The target is a probable acetyltransferase, a phosphonate metabolism protein from Thermus thermophilus: MPWPDPIVAPTARVRGSQLARYTCVGEESVLEESVLGDYSYVMERCFLQNAHLGRFVSVAAHVCLGAPEHPLDRPSTHHFTYRSAQYGLGEDGKAFFHWRGLQKVEVDHDVWIGHGAVVLAGVRIGRGAVVGAGSVVTRDVPPYRASGPTSPPWSTSSW

The starting design is an 84-residue minibinder: SFLDFDEDLSDDEFVELLVREAKRAHQDEGMSEWEALIIAMGDFYHYLAENFDIDDPEDEEEARRLYKKFLKEMKEEVGIKFEQ

This is the structural model for those sequences.
């Protein structure tokens, strides 16, 4: 076995996922079809679906990576589409849910994702980016320009 | 993050201080043992990245020693249960 083994809380659920060296998964988090690169961690009560994380990715608590697109366009398609797919109203609706569930979230190296953030399926987050706590990320986030080093947002004196 | 890393500490001293701060957060501030562990892990991962190349065999060996020390002390001082 490669050492050091990933550290996974007993209450976490990890399926179809690859965890590299020096990785950690917190309590009650669920990882499905996901990848954590070296030195990456996920705190408690996160949900990761088809999320591919690079190295040094910090995922704070209560984060969802790979959420299906929230129907922010006029919801008439929202209600019918989701109900159709879930209750067998047609193969088109079913294929839509399968396709969205297969869309990968890509999180490049050295990214911090704040507490309670939601990142939609298919989004790419560029190297060094910071996703603010409680954000709903619907579009790709460009890499953070590293001309001046700063402490990651998780570094706080409020403890 | 528990620590400001401007201090001039040996590797072992860094691990010991990190565990002490995690213990304080758990005991005094009500942070769960797993929250304390993961926050401390984040600080430890950054320390390893700054001081070691885990693809170099000699550095990797020392990093593993420090990692074992860290996990052992977290288990002893904070009460982490890594297995059910």

The site consists mostly of loops. Along the binder's helix 2, Trp34 lies against target Ile7 to Pro10, Ile38 meets target Cys24, Tyr41 and Met43, and Tyr45 sits among target Tyr22, Tyr39 and Tyr41. Helix 3 rests on the target's N-terminal segment.

Every structure and effect on binding here is predicted by computation, not measured. Each mutant is made from and compared with the incumbent, the best binder so far.

## Positions 34 and 54

What happens with Trp34 to Phe and Ile54 to Val? Trp34 covers target Ile7 to Pro10 and Glu27, while loop residue Ile54 touches target Arg21, Tyr22 and Tyr39.

The modelled interface deteriorates. The binder shifts, Phe34 loses target Val8, and Val54 trades target Arg21 and Tyr22 for Phe56. Either smaller side chain may fill its place less well.

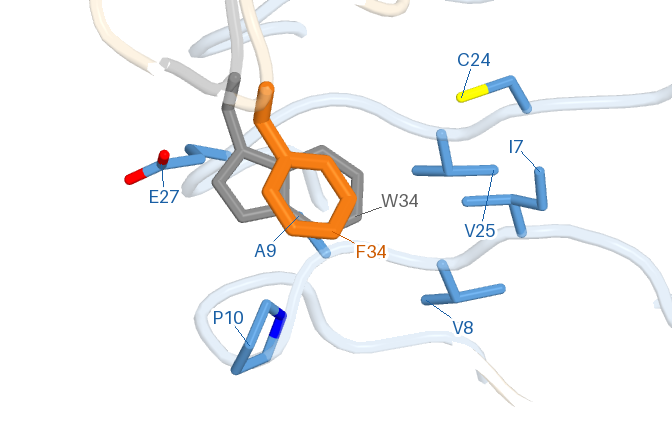
Trp34 to Phe near target Ile7 to Pro10 and Glu27, with the old side chain gray, the new orange and the target blue. These views use one predicted model apiece and draw its polar contacts as dashes; the text counts only contacts that most of the models share.

## Positions 68 and 71

In helix 3, Lys68 rests on target Trp3 and Leu71 on target Ile7. How do Lys68 to Asn and Leu71 to Tyr fare?

The modelled interface deteriorates sharply, and the binder cannot be placed reliably. Asparagine may be too short or tyrosine too bulky, but there are no dependable contacts to check.

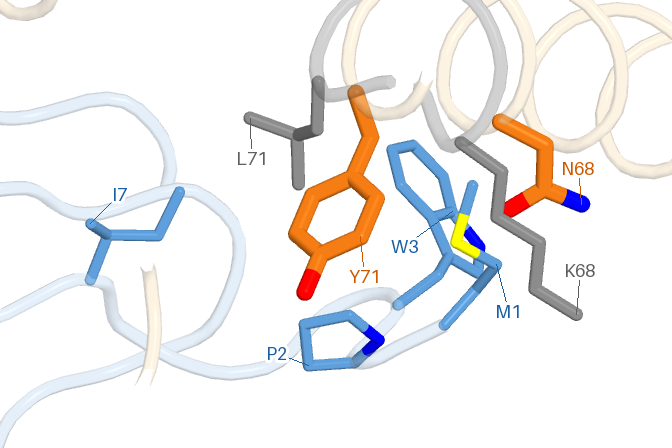
Leu71 to Tyr and Lys68 to Asn near target Trp3 and Ile7.

## Positions 38, 45, 63 and 64

What follows from Ile38 to Arg, Tyr45 to Ile, Ala63 to Ser and Arg64 to Leu? The first two sit centrally, both touching target Tyr41. In helix 3, Ala63 grazes target Tyr22 and Arg64 leans on target Trp3.

A large deterioration follows, leaving the modelled placement uncertain. Burying a charge at 38 and removing the ring at 45 are plausible causes, though neither is isolated.

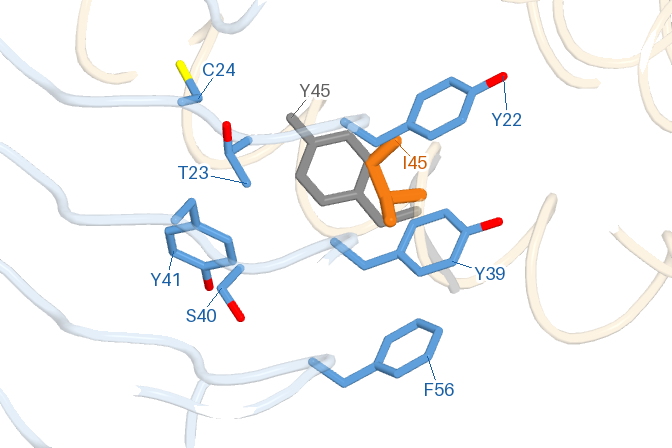
Tyr45 to Ile, overlaid on the earlier pose, among target Tyr22, Tyr39 and Tyr41.

## Positions 34 and 38

Trp34 spans the target's loop around Ala9, and Ile38 fits against target Cys24, Tyr41 and Met43. What do Trp34 to Tyr and Ile38 to Phe do?

They make the modelled interface much worse. In a shifted pose, Phe38 keeps its neighbours, but Tyr34 retains only target Glu27. Losing the loop is a likely cost, whichever mutation causes it.

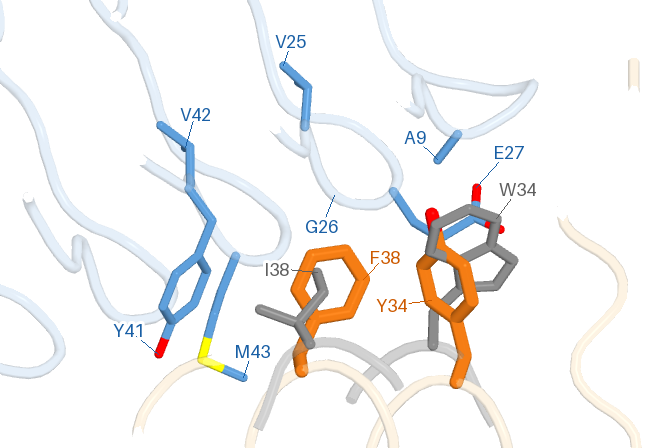
Ile38 to Phe and Trp34 to Tyr near target Glu27, Tyr41 and Met43.

## Positions 29, 39, 60 and 64

How does the binder take Glu29 to Asp, Ile39 to Thr, Glu60 to Leu and Arg64 to Met? Glu29, in helix 1, has no lasting partner. Ile39 touches target Met43, Glu60 brushes target Trp3 and Tyr22, and Arg64 meets that same tryptophan.

The modelled interface deteriorates greatly, with no trustworthy pose. Polar threonine may suit the target methionine poorly, but the cause is unresolved.

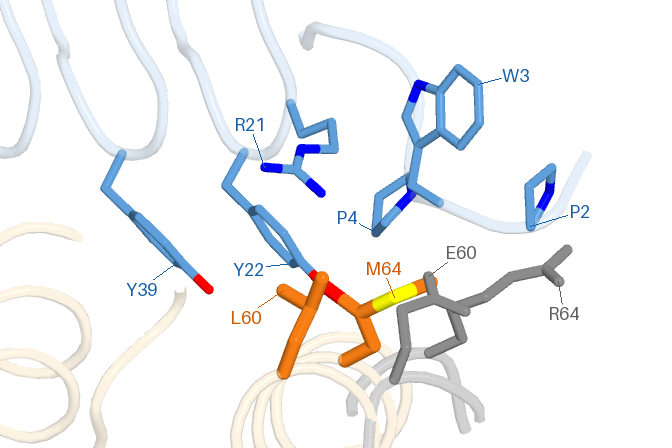
Arg64 to Met and Glu60 to Leu near target Trp3, Arg21 and Tyr22.

## Positions 60 and 67

What about Glu60 to Gln with Tyr67 to Lys, both in helix 3? Glu60 only skims the target, whereas Tyr67 lies against target Pro4 and Tyr22.

This mutant fares far worse and finds no convincing placement. Lysine probably cannot replace a flat ring against proline and tyrosine, although Gln60 may contribute.

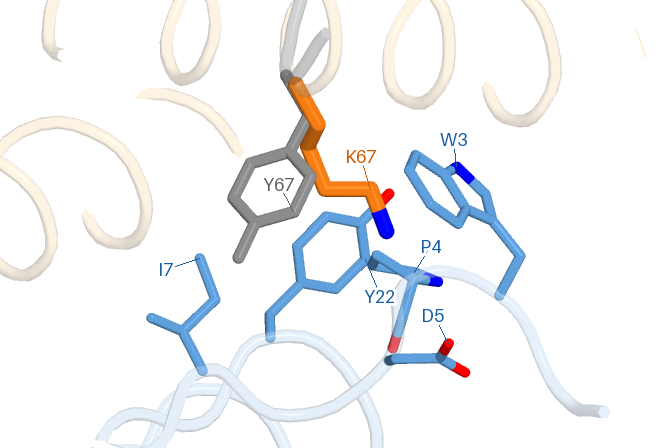
Tyr67 to Lys, overlaid on the earlier pose, beside target Pro4 and Tyr22.

## Positions 3 and 32

In the binder's loops, Leu3 makes no consistent contact and Ser32 just reaches target Glu27. What comes of Leu3 to Ala and Ser32 to Arg?

The modelled interface improves, and this mutant becomes the incumbent. Arg32 forms a salt bridge with target Glu27, while Ala3 remains uninvolved. The long, positive side chain is the likelier explanation, though both mutations carry forward together.

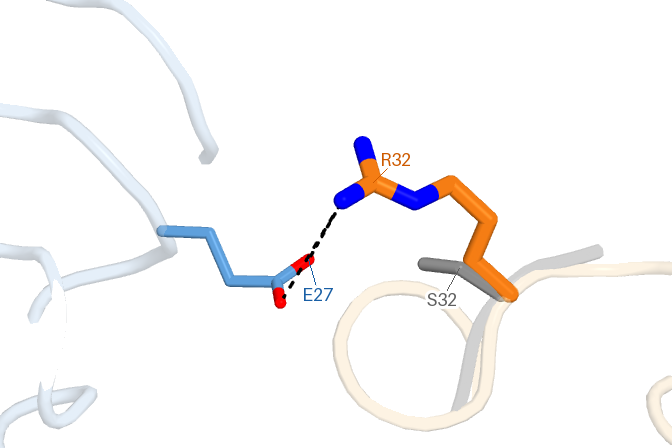
Ser32 to Arg beside target Glu27.

## Positions 46, 62, 64 and 73

What is the effect of His46 to Lys, Glu62 to Arg, Arg64 to Glu and Glu73 to Leu? In the incumbent, His46 grazes target Phe56 and Arg64 hydrogen-bonds to the backbone of target Pro2. Neither helix 3 glutamate engages the target.

The modelled interface deteriorates. Glu64 only brushes the target, and the other new residues find no steady partner. Glutamate cannot donate arginine's hydrogen bond, which may explain part of the loss.

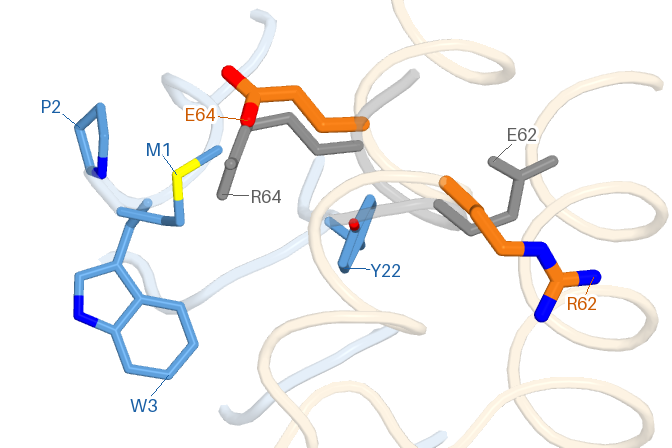
Arg64 to Glu and Glu62 to Arg, with target Met1, Pro2, Trp3 and Tyr22.

## Positions 38 and 71

Ile38 contacts target Cys24, Tyr41 and Met43, and Leu71 contacts target Ile7. Where do Ile38 to Val and Leu71 to Pro lead?

They lead to a much poorer modelled interface without a reliable pose. Proline probably disrupts helix 3, and valine may underfill the central patch.

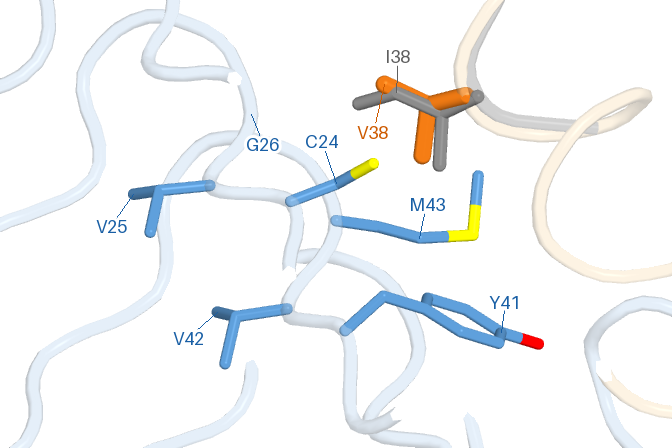
Ile38 to Val near target Cys24, Tyr41 and Met43.

## Positions 42, 45, 49 and 84

How do Gly42 to Tyr, Tyr45 to Leu, Ala49 to Phe and Gln84 to Tyr combine? Gly42 skims target Tyr41, Tyr45 sits in the tyrosine cluster, Ala49 touches target Tyr39 and Phe56, and terminal Gln84 hydrogen-bonds to target Pro10.

The modelled interface deteriorates steeply. Tyr42 reaches target Tyr41, Trp112 and Trp154, but Leu45 loses target Thr23 and Tyr41, and the hydrogen bonds from 45 and 84 disappear. Added bulk apparently does not compensate.

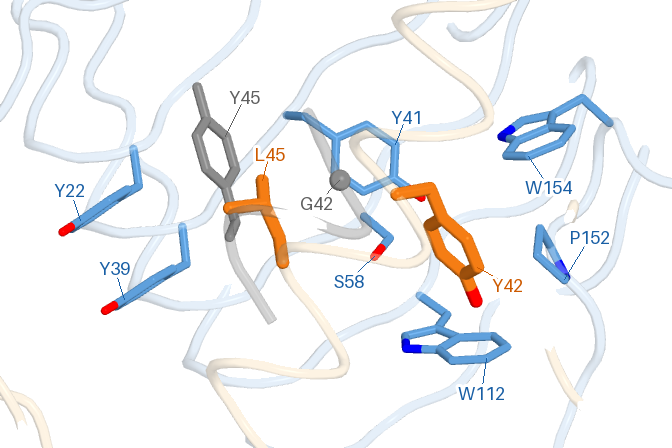
Tyr45 to Leu and Gly42 to Tyr near target Tyr22, Tyr39, Tyr41, Trp112 and Trp154.

## Positions 35, 45, 49 and 63

What results from Glu35 to Thr, Tyr45 to Phe, Ala49 to Lys and Ala63 to Val? Glu35 faces the like charge of target Glu44, and Tyr45 hydrogen-bonds to the backbone of target Tyr22 and Thr23. Ala49 meets target Tyr39 and Phe56, while Ala63 hardly reaches target Tyr22.

The modelled interface improves, and all four mutations enter the incumbent. Thr35 hydrogen-bonds to target Glu44, Lys49 forms a salt bridge with target Asp110, and Val63 nestles against target Tyr22 and Tyr39. Phe45 gives up the hydrogen bonds but keeps the tyrosine cluster and adds target Phe56. Better charge matching and packing probably help, but no single mutation can take the credit.

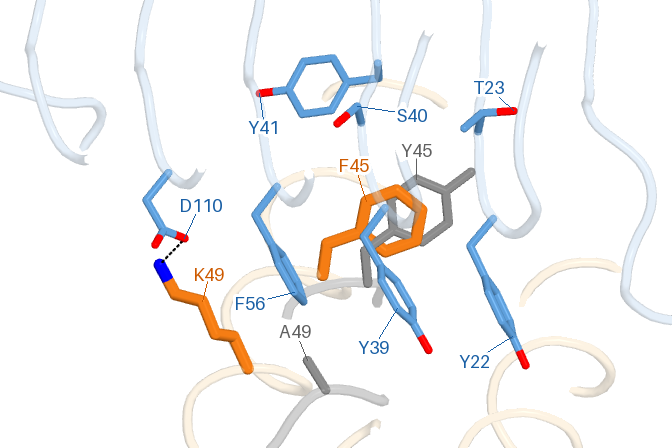
Tyr45 to Phe and Ala49 to Lys near target Tyr22, Tyr39, Tyr41, Phe56 and Asp110.

## Positions 41 and 55

Met41, in helix 2, touches target Cys24, and loop residue Asp55 pairs with target Arg55. How do Met41 to Tyr and Asp55 to Trp perform?

The modelled interface deteriorates markedly. Binder Tyr41 gains hydrogen bonds to the backbone of target Tyr22 and Thr23, but the salt bridge goes, and binder Ile39 and Leu48 lose packing. The missing charge or crowding by the new tyrosine could be responsible.

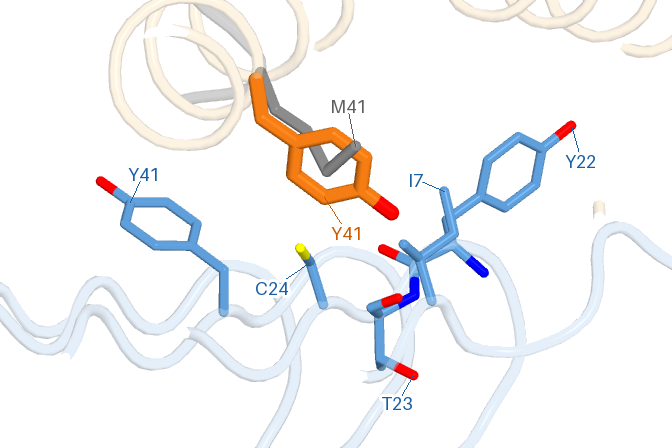
Met41 to Tyr near target Tyr22, Thr23 and Cys24.

## Positions 2, 45, 49 and 71

What do Phe2 to Tyr, Phe45 to Asn, Lys49 to Glu and Leu71 to Lys bring? Phe2 has no regular partner, Phe45 fills the aromatic cluster, Lys49 pairs with target Asp110, and Leu71 touches target Ile7.

They bring a large deterioration in the modelled interface. Asn45 retains only target Tyr39, and Glu49 puts a negative charge beside target Asp110, while Lys71 still reaches target Ile7. Lost aromatic packing and repulsion probably both matter.

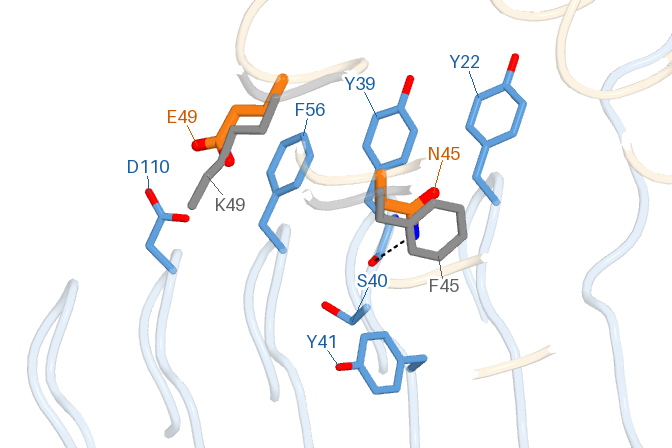
Phe45 to Asn and Lys49 to Glu near target Tyr39, Phe56 and Asp110.

## Positions 25 and 34

Ala25, in helix 1, lacks a steady target contact, whereas Trp34 covers target Ile7 to Pro10 and Glu27. What happens with Ala25 to Leu and Trp34 to Val?

The modelled interface becomes far worse. Leu25 stays uninvolved and Val34 keeps only target Glu27, suggesting that valine is too small to span the loop.

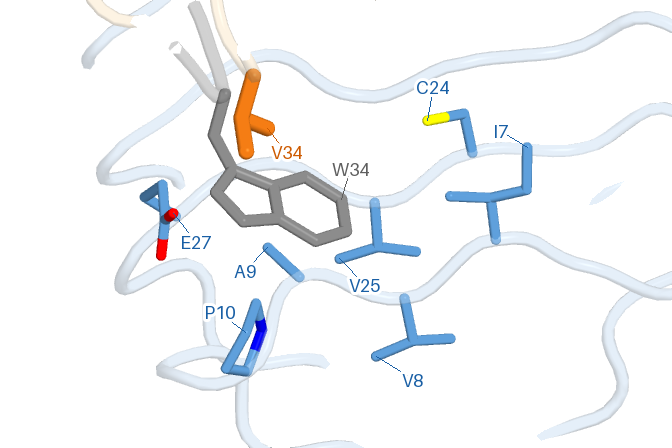
Trp34 to Val near target Ile7 to Pro10 and Glu27.

## Positions 49 and 63

How do Lys49 to Pro and Val63 to Ala compare with the incumbent? Lys49 engages target Phe56 and Asp110, and Val63 lies on target Tyr22 and Tyr39.

The modelled interface deteriorates severely. The salt bridges to target Asp110 and Arg55 vanish, and Ala63 scarcely meets target Tyr22. Beyond these losses, proline may distort helix 2.

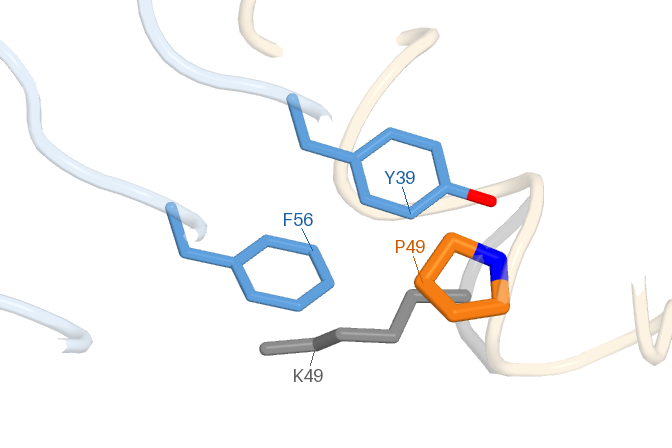
Lys49 to Pro near target Tyr39 and Phe56, with the old binder overlaid on the new pose.

## What the target wants

The best design overall is: SFADFDEDLSDDEFVELLVREAKRAHQDEGMREWTALIIAMGDFFHYLKENFDIDDPEDEEEVRRLYKKFLKEMKEEVGIKFEQ

It carries Leu3 to Ala, Ser32 to Arg, Glu35 to Thr, Tyr45 to Phe, Ala49 to Lys and Ala63 to Val. Its interface is confidently predicted and far better than the starting model's.

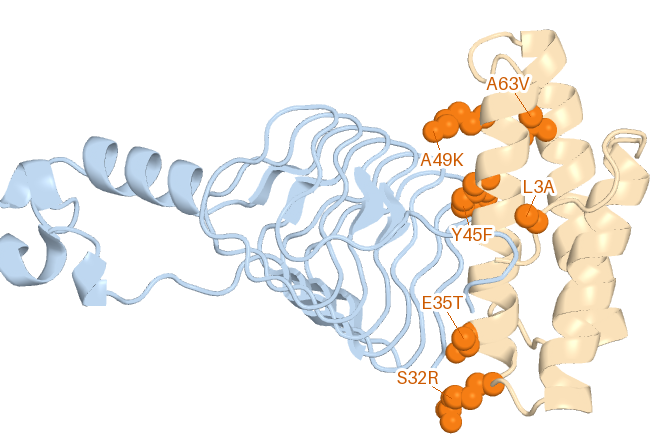
The final complex, with the target pale blue, the binder pale orange and side chains that differ from the start as orange spheres.

The predictions favor a hydrophobic face on helix 2: broad Trp34 over target Ile7 to Pro10, aliphatic Ile38 and Met41 by target Cys24, and an aromatic ring at 45, with no hydroxyl required, among the target's tyrosines. Helix 3 adds packing through Val63, Tyr67 and Leu71.

Around this core they favor complementary polar residues: Arg32 for target Glu27, neutral Thr35 for target Glu44, Lys49 for target Asp110 and Asp55 for target Arg55. Because the mutations come in groups, each preference is an inference. The predictions argue against shrinking 34, removing the ring at 45 or 67, placing charge in the core or like charges together, and putting proline in either contact helix.